Substitutions in a minibinder against an actinomycete HTH tetR-type domain-containing protein

The target was an HTH tetR-type domain-containing protein from Actinomycetes.

Target sequence: MRADAARNLELVLTTGARMLAEDPATSIAAIAAEAGVDRRTVYRRFTSREELLTAVYQARLDAIEAAIEAARLREAPVPVALYQYVQGIVRVNRTWPTEVSRMRSDPEIWARRQRAVEEVDRFLKRATYEGFLRAGLPARWPGSVLGALVRLSTKDLSVLNDVQAADVIVDTFLRALGTASSLDRREW

Starting minibinder, 64 residues: MSYYKKGIVVWSKLDYDKLSKEDIKFVNKAAYKYHKRVIGGNLSEEEKKKADEIREEINKIAAR

Folding the sequences together gives this model.
Amino acid sequence: MRADAARNLELVLTTGARMLAEDPATSIAAIAAEAGVDRRTVYRRFTSREELLTAVYQARLDAIEAAIEAARLREAPVPVALYQYVQGIVRVNRTWPTEVSRMRSDPEIWARRQRAVEEVDRFLKRATYEGFLRAGLPARWPGSVLGALVRLSTKDLSVLNDVQAADVIVDTFLRALGTASSLDRREW
Amino acid sequence: MSYYKKGIVVWSKLDYDKLSKEDIKFVNKAAYKYHKRVIGGNLSEEEKKKADEIREEINKIAAR
């Protein structure tokens, strides 16, 4: 794919993600106009709204997978990995604010989403095993809580930059689910 | 270099797989307290001193 075509594709997908999050009825023509890309070029690439929406979800999943890899969830100290992960997903949610549940009928997209969820859950199990998070919670609960908090980043925390939003989210998460020893600030 | 970035450099020196369970608990606690202290920027001189102390302790662990 030529560099011009790749840039136009990215503009269409990010613009589409934003506009479809605001109005799910948004047309391909409206997206092309807002992205500054000739609508014939867009229609050659996407013959239906469903194709465009599929491409948006694929790009969002690519970004999620990249954020997970960058956080080094298996290798880094738990709080470093947690901050890096949350900061990365805040950035993903702000670039790709599209609600995902409507793509349950696409088995490849759904499977990629579930694998990402599982990787984060394994990390949170490591955090629990190391004594950073409290034990005895339902297996999916830490991941569900963290996901819910991160989803607030595009609305309730929109005045904060990615680092500040991650700080608020991680602080809230750890006050709810962190162990007392992990929260003791008096030593430093 | 910012205090945030100084922390990232220090954490990257750790071989987390070689740390004892006790060292892991210490490092996790230290990393959390460091990030909370530096993430907002505009550190007082006291906050800078405490952040420097945390990085020095982790450097000792990384050098083992």

All structures and outcomes described here were predicted by computation, and none was measured experimentally.

The first candidate carried L14Y and was predicted to come out behind the starting design. Binder L14 lay in a loop and only grazed target P77. The tyrosine variant could not be placed reliably on the target, so the reason remained uncertain. The starting design stayed the current lead.

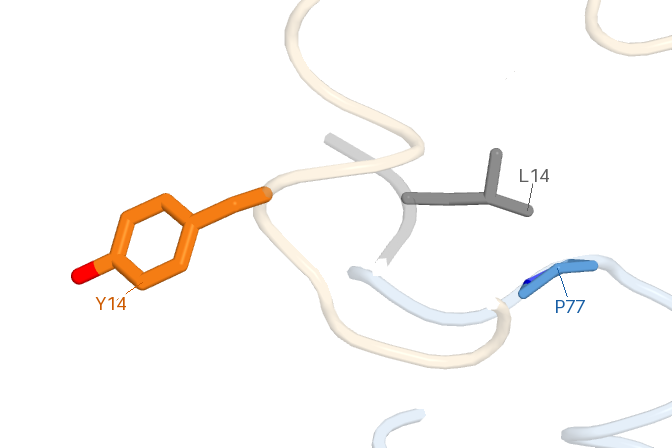
L14Y overlaid on the earlier pose near target P77, with the old side chain gray, the new one orange and target residues blue. These views use one predicted model apiece and draw its polar contacts as dashes; only those that persist from model to model count as bonds in the text.

The next candidate combined V9E/S12N and, compared with the current lead, was the better predicted binder. Both positions lay in binder helix 1 and had made no persistent target contact. E9 still made none, whereas N12 hydrogen-bonded to target R72. The longer amide side chain offered a plausible explanation, but neither substitution was examined alone. Both were carried forward.

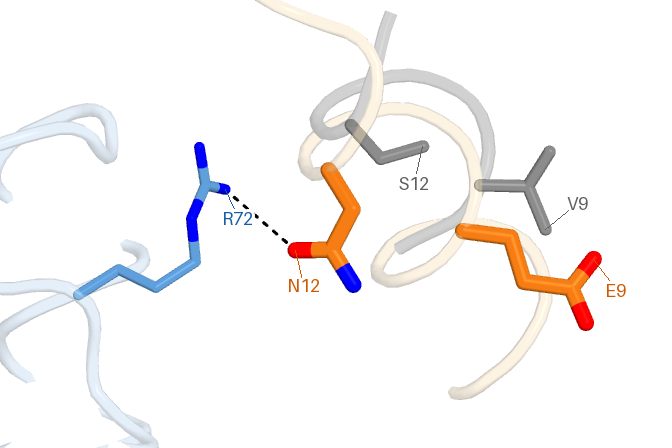
V9E/S12N with target R72.

Grafting Y4Q onto the current lead greatly loosened its predicted grip. Y4, in binder helix 1, had hydrogen-bonded to target Q84 and Q87, and the variant had no dependable pose. Glutamine can also form hydrogen bonds, which suggested that the reach and rigidity of the tyrosine ring mattered. Y4 was retained.

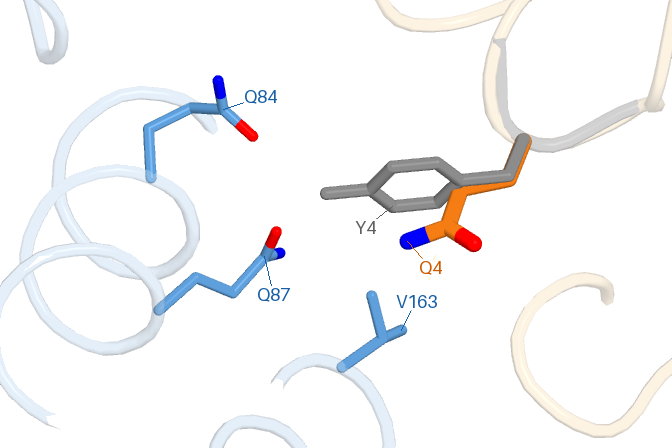
Y4Q overlaid on the earlier pose near target Q84, Q87 and V163.

The E47D candidate was predicted to associate with the target far more readily than the current lead. Neither acidic side chain, in binder helix 3, made lasting contact with the target. Elsewhere, binder Y32 shifted from target S182 to L183, and binder K50 lost contact with target W188. These small rearrangements did not explain so large a gain. E47D was carried forward.

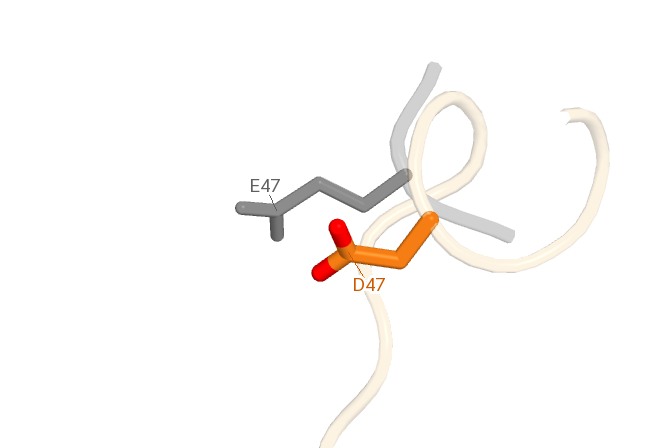
E47D, with no target residue close enough to be drawn.

In modelling of the complex, the N28Y candidate bound far less favorably than the current lead. N28, in binder helix 2, had hydrogen-bonded to target E130 and the backbone of V78 while nestling against V78, P79 and F132. No reliable pose emerged for the variant. A bulky ring probably could neither fit this space nor reproduce the bonds of the compact amide, and N28 was kept.

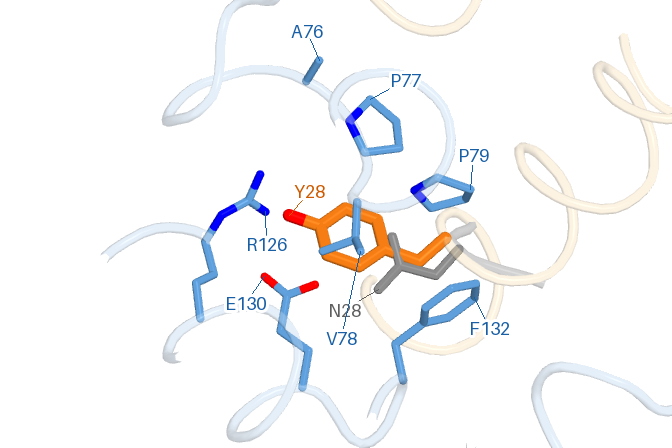
N28Y overlaid on the earlier pose near target V78, P79, E130 and F132.

If tested, the Y32D candidate would be expected to fall far behind the current lead. Y32, in binder helix 2, had rested on a largely hydrophobic patch formed by target P79, Y83, F132, L174 and L183. The variant's placement was uncertain, but aspartate would presumably leave this patch uncovered and put a charge against nonpolar groups. The substitution was discarded.

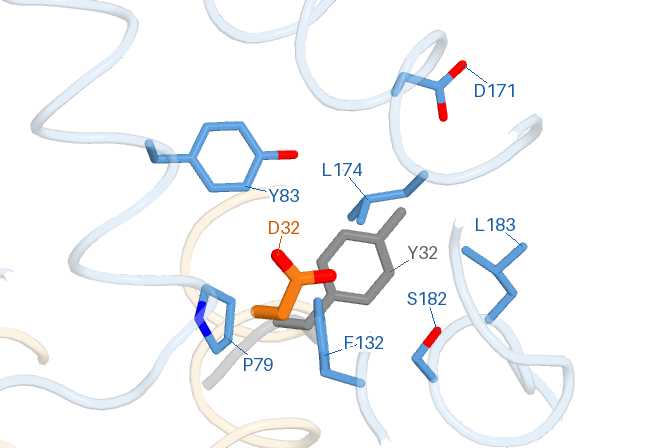
Y32D overlaid on the earlier pose near target P79, Y83, F132, L174 and L183.

Between the K29H candidate and the current lead, the lead was the better predicted binder. K29, in binder helix 2, had formed a salt bridge with target D184. Histidine instead lay against target D184, R186 and W188, and binder I39 gained contact with target Y83. The added packing apparently did not make up for losing the flexible, positively charged side chain, so K29 stayed.

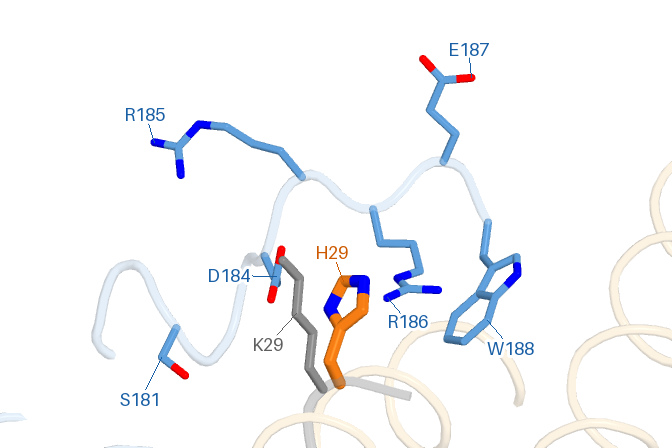
K29H with target D184, R186 and W188.

Introducing W11Y weakened the predicted hold on the target, and it was not adopted. Both aromatic residues, in binder helix 1, contacted target P77 and V80. Binder A31 gained target P77 and binder I39 moved from target D167 to Y83, while binder Y16 and Y32 lost target A76 and L183, respectively. The larger indole may have covered the nonpolar surface more fully.

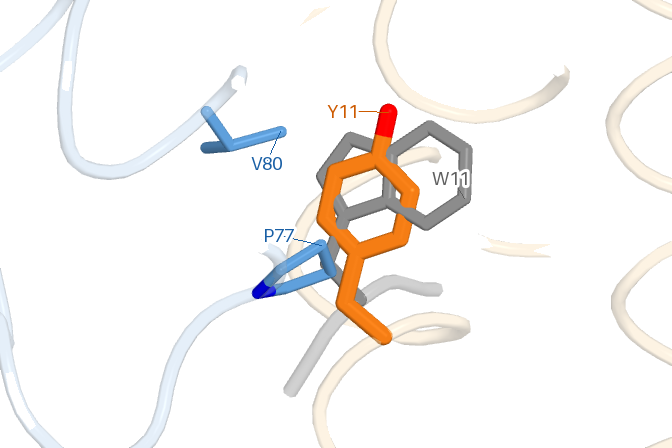
W11Y with target P77 and V80.

The H35W candidate was predicted to associate far less readily than the current lead. H35, in binder helix 2, had leaned on target Y83. Tryptophan instead met target P79, V80 and F132, and the binder adopted a different pose. This suggested that the original arrangement could not accommodate the larger ring, and the candidate was set aside.

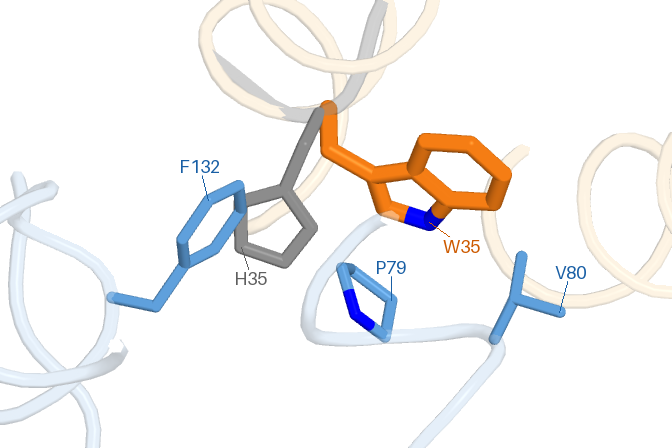
H35W with target P79, V80 and F132, the old binder being overlaid on the new pose.

At the same position, the H35L candidate bound less favorably than the current lead in the computed complex. Leucine kept the contact with target Y83 and added V80, and binder I8 and I39 also gained contacts. However, binder Y16 and V27 lost target A76 and P77, respectively, and binder N28 lost its hydrogen bond to the target V78 backbone. Both replacements thus seemed to disturb a seating that suited the compact, polar histidine, which was retained.

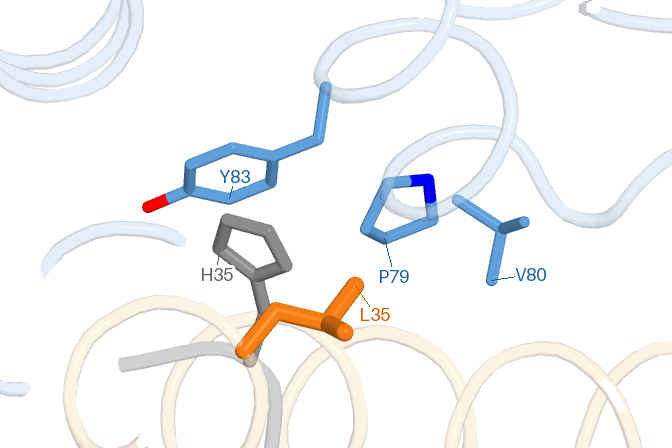
H35L with target P79, V80 and Y83.

The K33V candidate would be expected to come out ahead of the current lead in a binding test. K33, in binder helix 2, had touched target W188 and hydrogen-bonded to the backbone of D184 and E187. Valine gave up those bonds and sat against target R185 and W188. Binder Y32 and K36 also gained contact with R185, and binder K29 bonded to the target S181 backbone. A short, uncharged side chain may have let the target's C-terminal tail settle closer. K33V was carried forward.

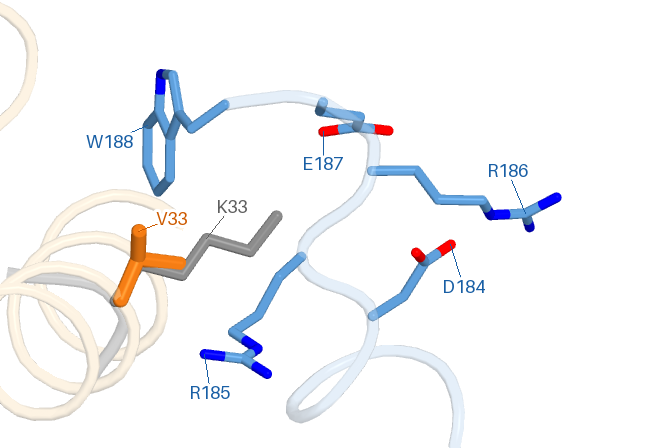
K33V with target D184, R185, E187 and W188.

W11Y was then examined in this new background, and of the two designs the current lead was predicted to bind better. Tyrosine again preserved the contacts with target P77 and V80. Binder Y32 gained target Y83, but binder K29 lost its bond to the target S181 backbone and binder A31 lost target P79. Because the peripheral changes differed between backgrounds, the smaller ring was the likelier common cause. W11 was kept.

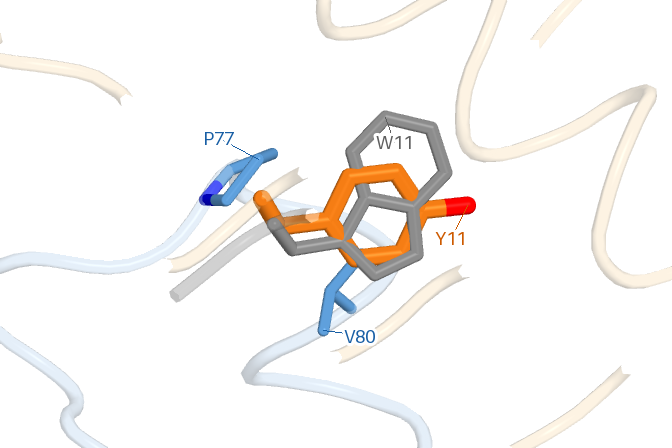
W11Y in the K33V background, with target P77 and V80.

Placing K29N in the current lead sharply weakened its predicted grip. Here binder K29 had formed a salt bridge with target E187, bonded to the S181 backbone and touched W188, whereas asparagine only hydrogen-bonded to W188. Despite some gains elsewhere, binder Y16, N28 and Y32 lost target A76, V78 and F132, respectively. As with histidine, the shorter side chain probably lacked the reach and charge that suited the tail, and K29 remained.

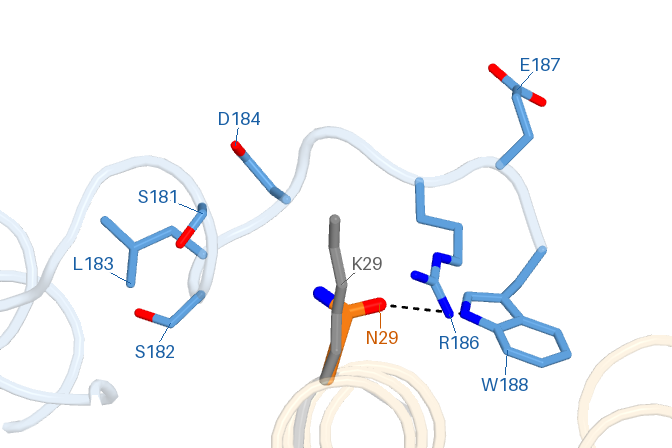
K29N with target S181, D184, E187 and W188.

The E57M candidate was predicted to associate more readily than the current lead. E57, in binder helix 3, had made no stable target contact, and methionine merely brushed target W188. A nonpolar side chain may have been a better neighbor for that ring and the nearby acidic residues, although so faint a contact did not establish the cause. E57M was carried forward.

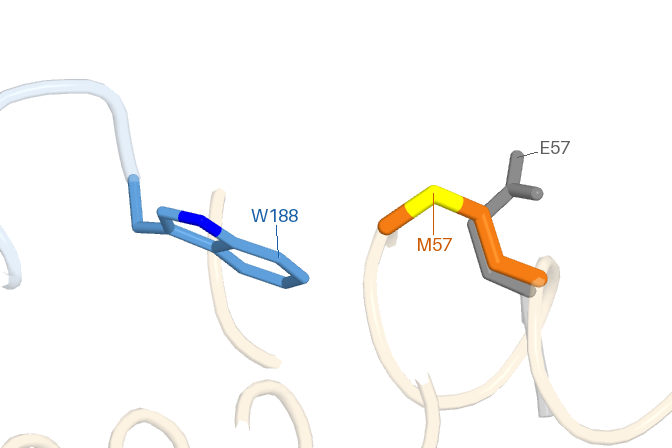
E57M with target W188.

In the modelled complex, the R37Y candidate bound less favorably than the current lead. Both arginine and tyrosine, in binder helix 2, hydrogen-bonded to the backbone of target W188, so the contacts did not account for the difference. Arginine's positive charge may have better suited the end of the target chain. R37 was retained.

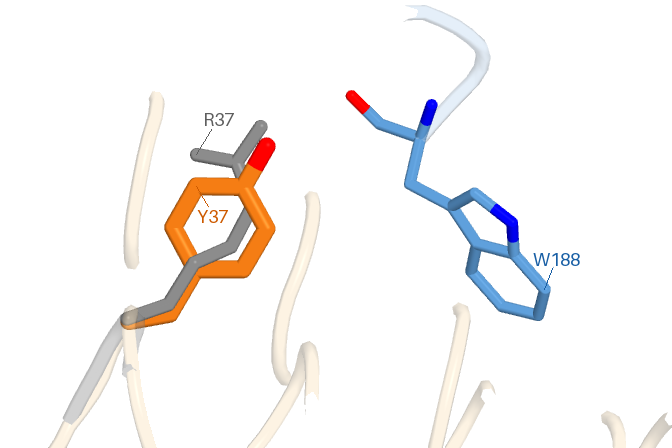
R37Y with target W188.

The best design overall carried V9E/S12N/K33V/E47D/E57M. It was predicted to bind far better than the starting design, and its interface was modelled with confidence.

Final sequence: MSYYKKGIEVWNKLDYDKLSKEDIKFVNKAAYVYHKRVIGGNLSEEDKKKADEIREMINKIAAR

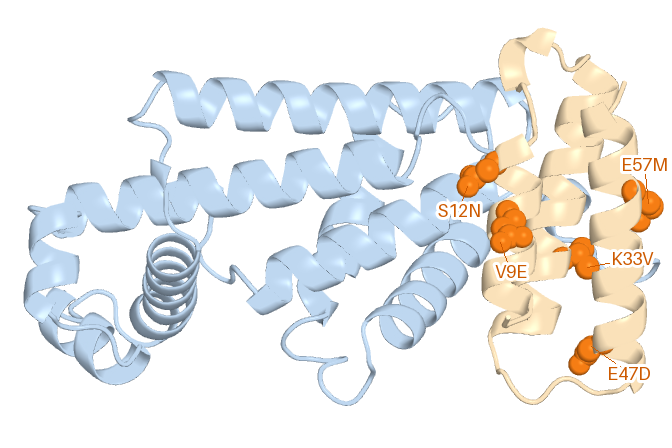
The whole final complex, with the target pale blue, the binder pale orange and side chains that differ from the start shown as orange spheres.

Taken together, the predictions favored an interface centered on binder helix 2. They called for a small amide at position 28 to bond with target E130 and the V78 backbone, and an aromatic ring at 32 over target P79, F132, L174 and L183. Histidine was preferred at 35, where it met target Y83 and, in the final model, hydrogen-bonded to D167. In binder helix 1, the predictions favored tyrosine at 4 toward target Q84 and tryptophan at 11 over target P77 and V80. N12 reached target R72, but its benefit was not separated from that of E9.

Along the target's tail, from S181 to W188, the predictions favored long, basic side chains at binder positions 29 and 37 and a small hydrophobic one at 33. D47 and M57 were also preferred, for reasons the contacts left unclear. They disfavored bulky rings at 28 and 35, leucine at 35, an acid at 32, tyrosine at 14 or 37, and smaller side chains at 4, 11 and 29. Extra hydrophobic contact did not by itself improve predicted binding, particularly where established polar interactions were lost.